User: What is the target, and where is its site?

Model: It is a gamma-glutamylcyclotransferase family protein from Phaeodactylibacter, possibly just one domain. The site is mostly helical, with nonpolar patches bordered by charged side chains and loops.

User: Here are the sequences.

Target: MKLSEMRPLFVYGTLLFPEILRLLLGRLPGSSEAVLHGYHRFSIHDGADIRPYPAVFPRAASEVRGLLLYGLSPKEHTVLDAYEGEDYVKTAVSVLQDDQRVEASVYIWRADKRGQLRGVWDPEQFMRQHLGAYLKHMK

Starting minibinder: MSIEEIFEELASEFLQQVQSIMEQHKGSGDSGSSSSITSELFEDVDRAFEQVVSEVSERLPDSDSEDKEEVIEDFRRLYRAAILSIYKHMR

Predicted structure:
Amino acid sequence: MKLSEMRPLFVYGTLLFPEILRLLLGRLPGSSEAVLHGYHRFSIHDGADIRPYPAVFPRAASEVRGLLLYGLSPKEHTVLDAYEGEDYVKTAVSVLQDDQRVEASVYIWRADKRGQLRGVWDPEQFMRQHLGAYLKHMK
Amino acid sequence: MSIEEIFEELASEFLQQVQSIMEQHKGSGDSGSSSSITSELFEDVDRAFEQVVSEVSERLPDSDSEDKEEVIEDFRRLYRAAILSIYKHMR
């Protein structure tokens, strides 16, 4: 079992949504709310296009609210790694849960593509405008 | 070889094939429009998936039919993850 698989996974984007987790994992893992300090949740700009999914990258005096997912198996980590793809690097971080620091893994955007990150990604906007289309592609 | 080791080996091979397929289609006729994802790309991914399921069936004996079905289901989840990853990177 890899070290990154021993830590809970901090999620902040499309994996916040139970519908996506159930489709990828066949179950809903246990979770709790947490905050990742020193990062910002950006929109991703690919030329004139704005991707419907987000990325986080280090940014002073910023924070990201998300969920810690617990009890993911090695096979489940392999599935999520494949889903996120090669633009993200799975990285060890410290998050805050109920005022306690927890070691977690997080998918952080590739540094060599940092220039694509702008603005602020909004999970409610994703839910309203994009989630339905996302689920159609997963059928 | 354990079931976990079989899964890791075949999953790595499948995902390497998916990456190769994506690279192959990256330069083929794309204008940068939303139609950059093609049915030919997904046909290649489907073929790679069928090959890995066949290999699972060959390497896991019928006496472990419950384990075999569970591993095949794990590969279906991996396939769905790969399909979504393609939409994220090549739309």

How do they meet?

Model: Mainly through the binder's third helix. Its Leu78, Ala81 and Leu84 cover a patch formed by target Thr78, Val79, Ala82, Tyr83 and Met138, while its Asp74 and Lys88 form salt bridges with target Lys75 and Glu84. All structures and binding outcomes here are predictions from modeled interfaces, not measurements.

User: What happens with Leu78 to Lys, Ser85 to Ala and Arg91 to Thr?

Model: A large predicted loss, with no reliable placement on the target. Lysine puts charge where leucine met target Thr78 and Val79, and alanine cannot make serine's hydrogen bond to the target Ala82 backbone. Either could matter. The start remains the running best.

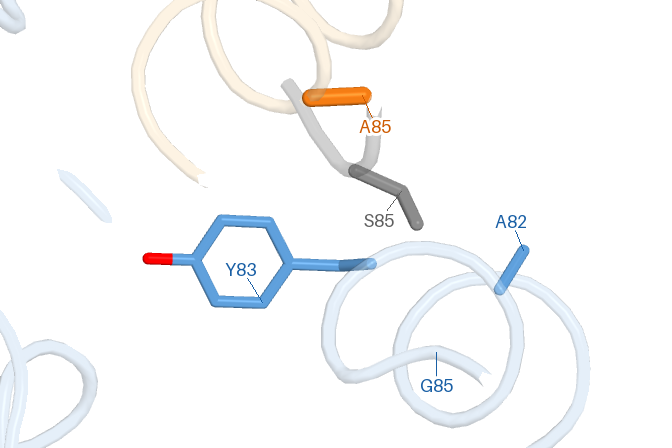
Ser85 to Ala near target Ala82 and Tyr83, with the old side chain gray, the new one orange and target residues blue. The close-ups each come from a single predicted structure, whose polar contacts are dashed; the description keeps to bonds found in a majority of the models.

User: And Ala81 to Leu, Lys88 to Trp and Arg91 to Tyr?

Model: This candidate is predicted to diminish binding greatly, and its position is uncertain. Leucine may crowd alanine's spot against target Val79, Ala82 and Tyr83, while tryptophan cannot keep the salt bridge to target Glu84.

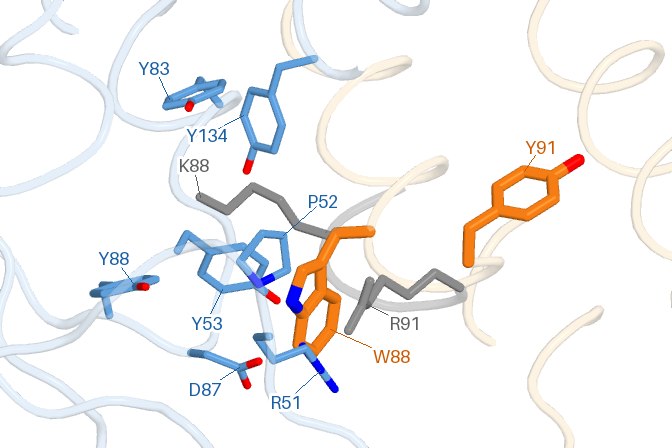
Lys88 to Trp and Arg91 to Tyr, overlaid on the earlier pose, near target Arg51, Tyr53 and Tyr83.

User: What about Ser85 to Asn, Tyr87 to Arg and His89 to Arg?

Model: A predicted gain, making this the running best. Asn85 trades serine's hydrogen bond for bonds to the backbone of target Tyr83 and Glu84. Arg87 keeps tyrosine's contact with target His137 and also bonds to its backbone. Arg89 only grazes target Asp87, so the backbone bonds seem the likelier explanation.

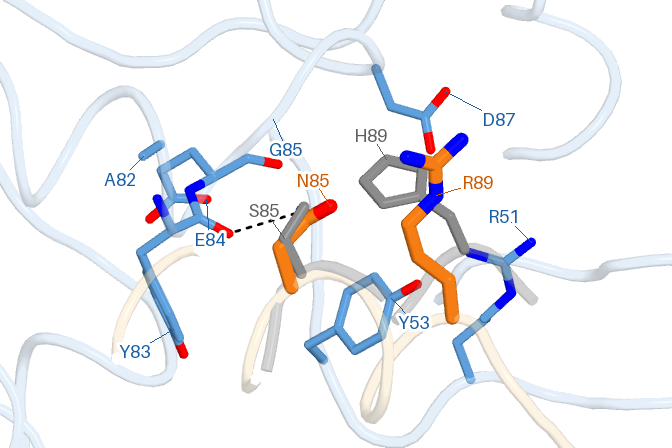
His89 to Arg and Ser85 to Asn near target Tyr83, Glu84 and Asp87.

User: From there, Glu8 to Gln, Arg77 to Leu and Leu78 to Gln?

Model: The predicted loss is large. Gln8 adds a hydrogen bond to target Thr78, but Leu77 gives up arginine's bond to the target Leu25 backbone, and polar Gln78 loses target Val79, probably weakening the nonpolar contact. Binder Arg87 also loses its backbone bond.

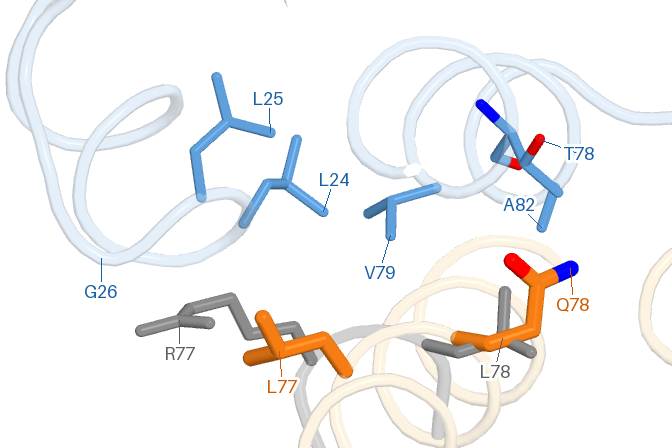
Leu78 to Gln and Arg77 to Leu near target Leu25, Thr78 and Val79.

User: How do Glu8 to Lys, Arg77 to Glu and Arg87 to Glu fare?

Model: They are predicted to diminish binding. Glu77 finds a salt bridge with target Lys75 but leaves target Leu25. Glu87 loses the bond to target His137, and Lys8 may be repelled by nearby target Lys2. The new bridge apparently cannot compensate.

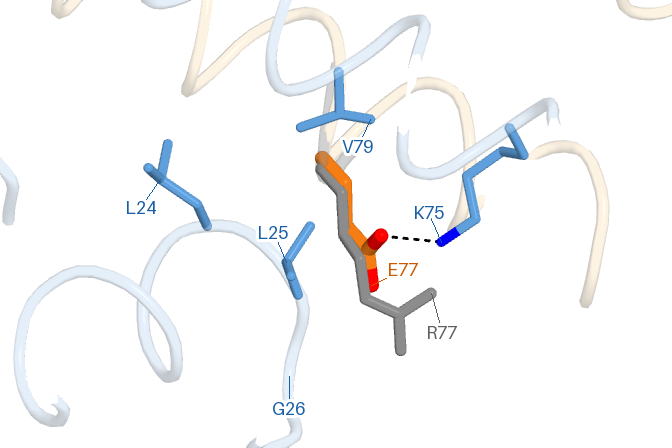
Arg77 to Glu near target Leu25 and Lys75.

User: Ala81 to Phe, Leu84 to Tyr and Arg91 to Ser?

Model: A large predicted loss, without a dependable bound arrangement. Both rings replace smaller side chains against target Tyr83, so crowding is plausible. Serine also removes the salt bridge that Arg91 makes with target Asp49 in the running best.

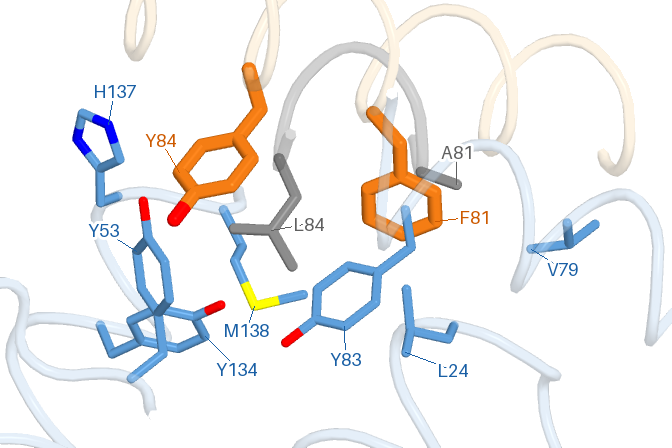
Ala81 to Phe and Leu84 to Tyr near target Val79, Tyr83 and Met138.

User: What of Leu15 to Trp, Arg87 to Ala and Arg89 to Lys?

Model: The result is a predicted loss. Trp15 retains target Ala82 and bonds to target Glu86, and the backbone of Lys89 bonds to target Arg51. However, Ala87 touches target His137 without arginine's hydrogen bond, and binder Arg80 loses its packing against target Leu23, which may outweigh those additions.

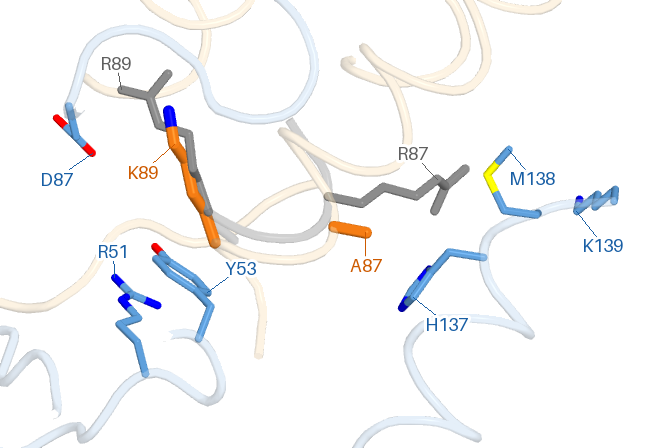
Arg89 to Lys and Arg87 to Ala near target Arg51 and His137.

User: Suppose the substitutions are Asp74 to Trp, Arg77 to Glu and Ala81 to Leu?

Model: They are predicted to diminish binding sharply. Trp74 touches target Lys75 without a salt bridge, Glu77 has no lasting partner, and Leu81 loses target Val79. Binder Leu84 also leaves target Tyr83 and Met138, suggesting that extra bulk displaces the helix.

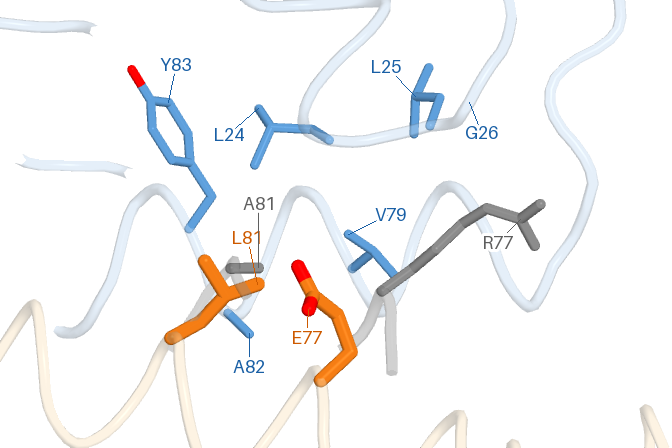
Ala81 to Leu and Arg77 to Glu near target Leu25, Val79 and Tyr83.

User: And Phe7 to Tyr, Arg77 to Leu and Arg91 to Glu?

Model: Predicted binding is about unchanged, so the running best stands. Tyr7 keeps target Lys75 but loses target Thr78, Leu77 rests against target Leu25 without a hydrogen bond, and Glu91 drops the bridge to target Asp49. Those lost contacts seem dispensable here.

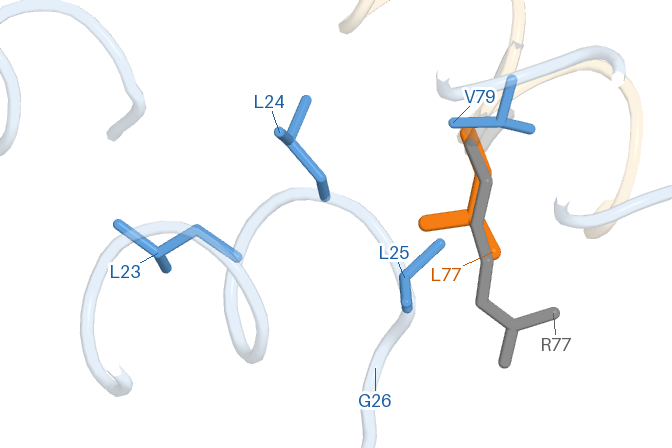
Arg77 to Leu near target Leu24, Leu25 and Gly26.

User: What comes of Ala81 to Glu, Leu84 to Tyr and Arg89 to Lys?

Model: A large predicted loss, and no trustworthy docking. Glutamate would bring both bulk and charge against target Val79 and Tyr83, while tyrosine may overfill leucine's place beside target Met138. Their effects cannot be separated.

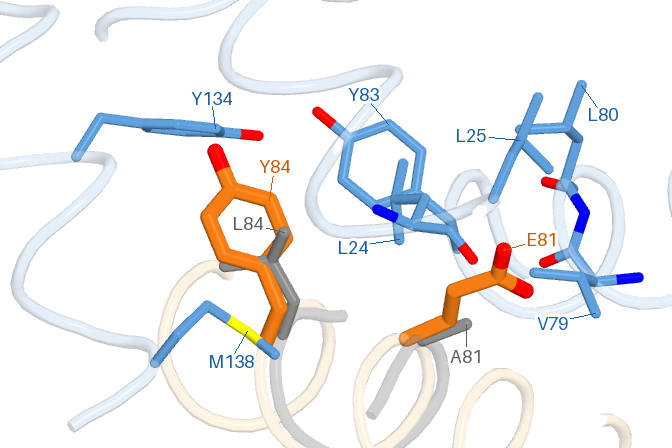
Leu84 to Tyr and Ala81 to Glu, overlaid on the earlier pose, near target Val79, Tyr83 and Met138.

User: How about Ala11 to Trp, Leu84 to Trp and Arg87 to Trp?

Model: This candidate brings a large predicted loss, although each tryptophan touches more of the target. Trp11 reaches target Lys75 and Val79, Trp84 adds target Ile20, Leu23 and Tyr134, and Trp87 adds target Ala133 and Tyr134. Meanwhile binder Phe7, Leu15 and Gln19 lose contacts, so the rings may wedge the first helix away.

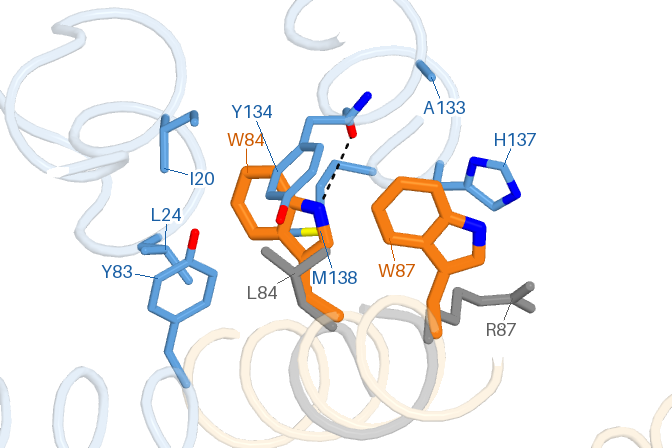
Leu84 to Trp and Arg87 to Trp near target Tyr83, Tyr134 and His137.

User: Gln19 to Tyr, Arg77 to Leu and Arg91 to His?

Model: No appreciable change is predicted, and none is kept. Tyr19 touches target Glu86 without glutamine's hydrogen bond, Leu77 only brushes target Leu25, and His91 loses the bridge to target Asp49. Binder Asn85 and Arg87 lose their backbone bonds too, so the contacts do not explain this result.

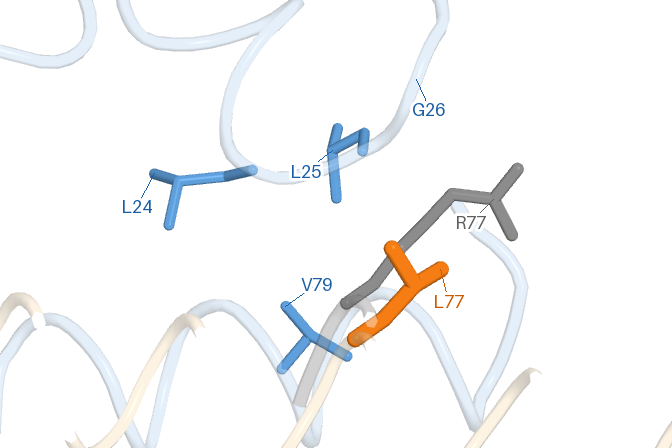
Arg77 to Leu near target Leu24, Leu25 and Val79.

User: What about Arg77 to Tyr, Leu84 to Ser and Lys88 to Arg?

Model: Together they are predicted to boost binding and become the running best. Tyr77 trades a hydrogen bond for broad contact along target Leu23 through Gly26. The smaller Ser84 releases target Leu24 but still meets target Tyr83 and Met138. Arg88 keeps the bridge to target Glu84 and adds bonds to that residue's backbone and to target Tyr134, as suits its branched, donor-rich tip. No substitution can take sole credit.

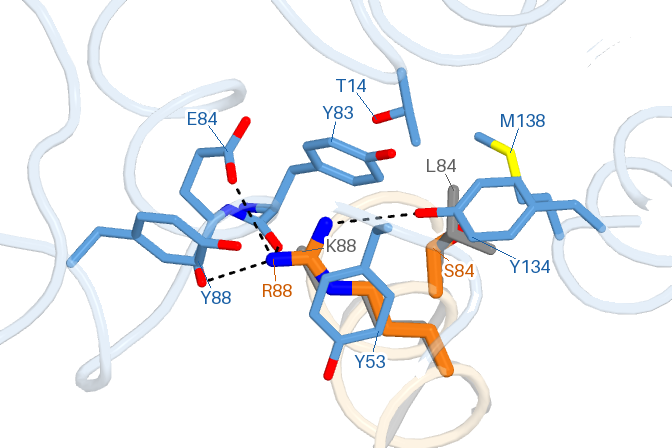
Lys88 to Arg and Leu84 to Ser near target Tyr83, Glu84, Tyr134 and Met138.

User: On that design, Leu15 to Ala, Asp74 to Lys and Tyr77 to Ile?

Model: The predicted loss is large, and the placement is unreliable. Lys74 would put like charge where aspartate paired with target Lys75. The other two shrink side chains that met target Ala82 and target Leu23 through Gly26, probably costing packing.

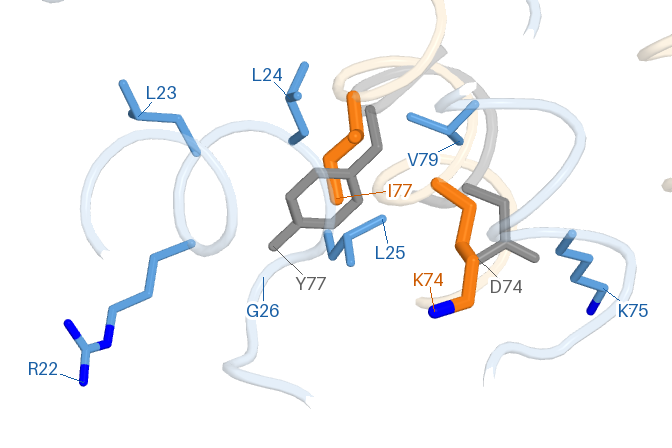
Tyr77 to Ile and Asp74 to Lys near target Leu23, Leu25 and Lys75.

User: And Glu4 to Asp, Ser39 to Arg and Ser63 to Lys?

Model: Predicted binding holds level, leaving the running best in place. Asp4 gains a salt bridge with target Lys75, perhaps worth little because binder Asp74 already pairs with it. The other positions have no lasting target contact before or after.

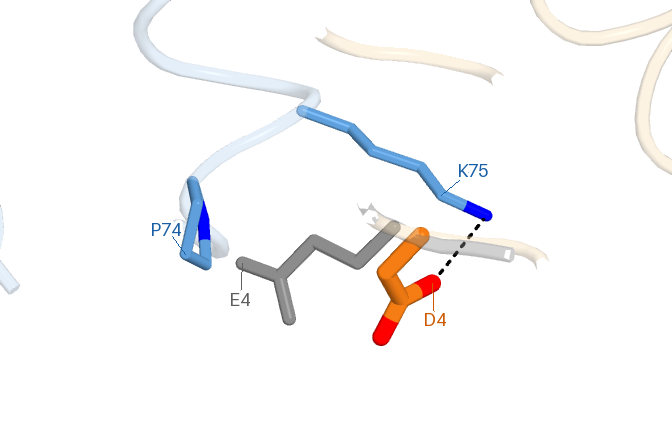
Glu4 to Asp near target Pro74 and Lys75.

User: How do Phe7 to Trp, Leu78 to Trp and Asn85 to Leu do?

Model: They are predicted to diminish binding greatly, with no credible bound arrangement. Both tryptophans enlarge side chains already touching target Thr78 and may crowd it. Leucine cannot supply asparagine's hydrogen bonds to the backbone of target Tyr83 and Glu84.

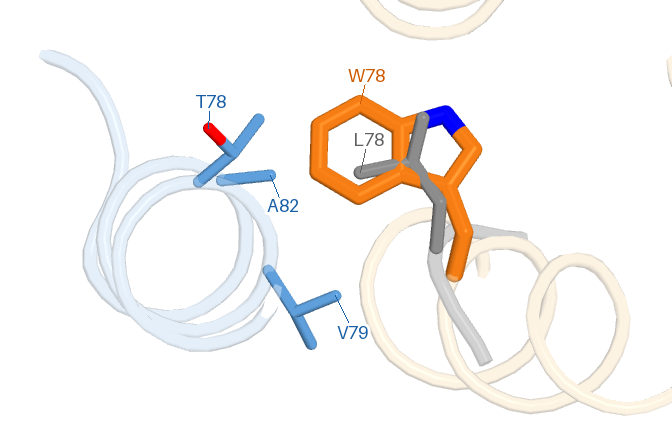
Leu78 to Trp near target Thr78, Val79 and Ala82.

User: Gln19 to Lys, Thr38 to Ile and Asp67 to Glu?

Model: The prediction is essentially unchanged, so these are not carried forward. Lys19 replaces a hydrogen bond to target Glu86 with a salt bridge, possibly an even trade if water competes for the charges. Binder positions 38 and 67 stay off the interface.

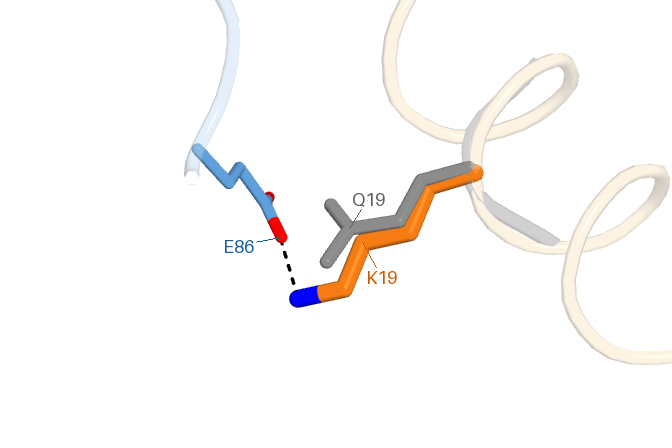
Gln19 to Lys beside target Glu86.

User: What happens with Leu15 to Trp, Arg88 to Glu and Arg89 to Lys?

Model: A predicted loss. Trp15 reaches target Gly85 and Glu86, and Glu88 bonds to target Arg51 and His137. But Glu88 forfeits arginine's bridge to target Glu84 and its bonds to target Tyr83 and Tyr134. Lys89 drops the bridge that Arg89 makes with target Asp87 in the running best, and binder Gln19 and Asn85 each lose a bond. This acidic loop seems to prefer arginines.

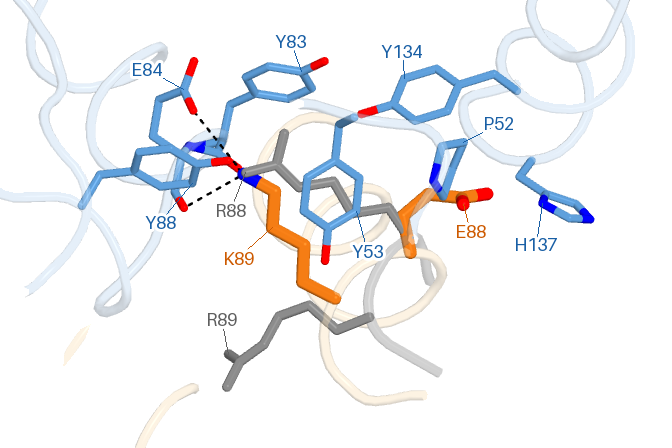
Arg88 to Glu and Arg89 to Lys near target Tyr53, Glu84 and Tyr134.

User: And Glu4 to Asp, Gln19 to Lys and Ser54 to Gly?

Model: Predicted binding stays about the same, and so does the running best. Asp4 and Lys19 again form bridges to target Lys75 and Glu86, while binder position 54 remains clear of the target. Even together, these peripheral charge pairs apparently add little.

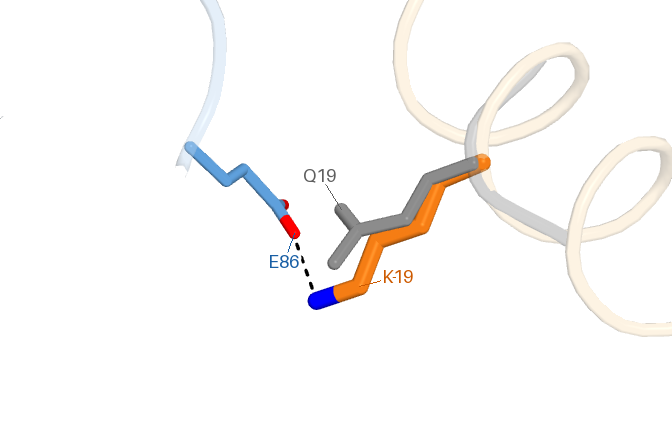
Gln19 to Lys next to target Glu86.

User: Which design is best overall?

Model: The one carrying Arg77 to Tyr, Leu84 to Ser, Ser85 to Asn, Tyr87 to Arg, Lys88 to Arg and His89 to Arg. It shows a predicted gain over the start, with a confidently modeled interface.

Final sequence: MSIEEIFEELASEFLQQVQSIMEQHKGSGDSGSSSSITSELFEDVDRAFEQVVSEVSERLPDSDSEDKEEVIEDFRYLYRAAISNIRRRMR

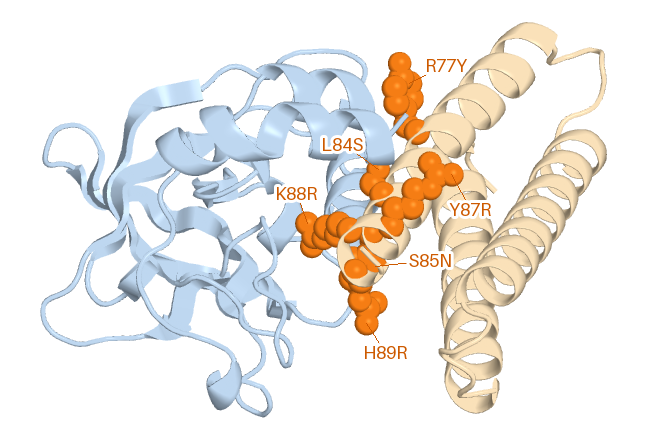
The final complex, with the target pale blue, the binder pale orange and side chains that differ from the start as orange spheres.

User: What does this target want from a binder?

Model: The predictions favor a closely seated third helix, though grouped substitutions make each preference an inference. At its center, they favor binder Leu78 against target Thr78 and Val79, tiny Ala81 against target Val79, Ala82 and Tyr83, and a modest side chain such as serine at 84. Binder Tyr77 covers target Leu23 through Gly26, acidic Asp74 pairs with target Lys75, and Phe7 and Leu15 add support from the first helix.

Toward the helix's end, they favor hydrogen-bond donors and positive charge: binder Asn85 for the backbone of target Tyr83 and Glu84, Arg87 for the target His137 backbone, Arg88 for target Glu84 and Tyr134, and Arg89 for target Asp87.

Extra peripheral salt bridges bring no clear predicted gain. The predictions argue against anything larger than alanine at binder position 81, aromatic rings at 84, polar or bulky replacements at 78, and glutamate at 77, 87 or 88.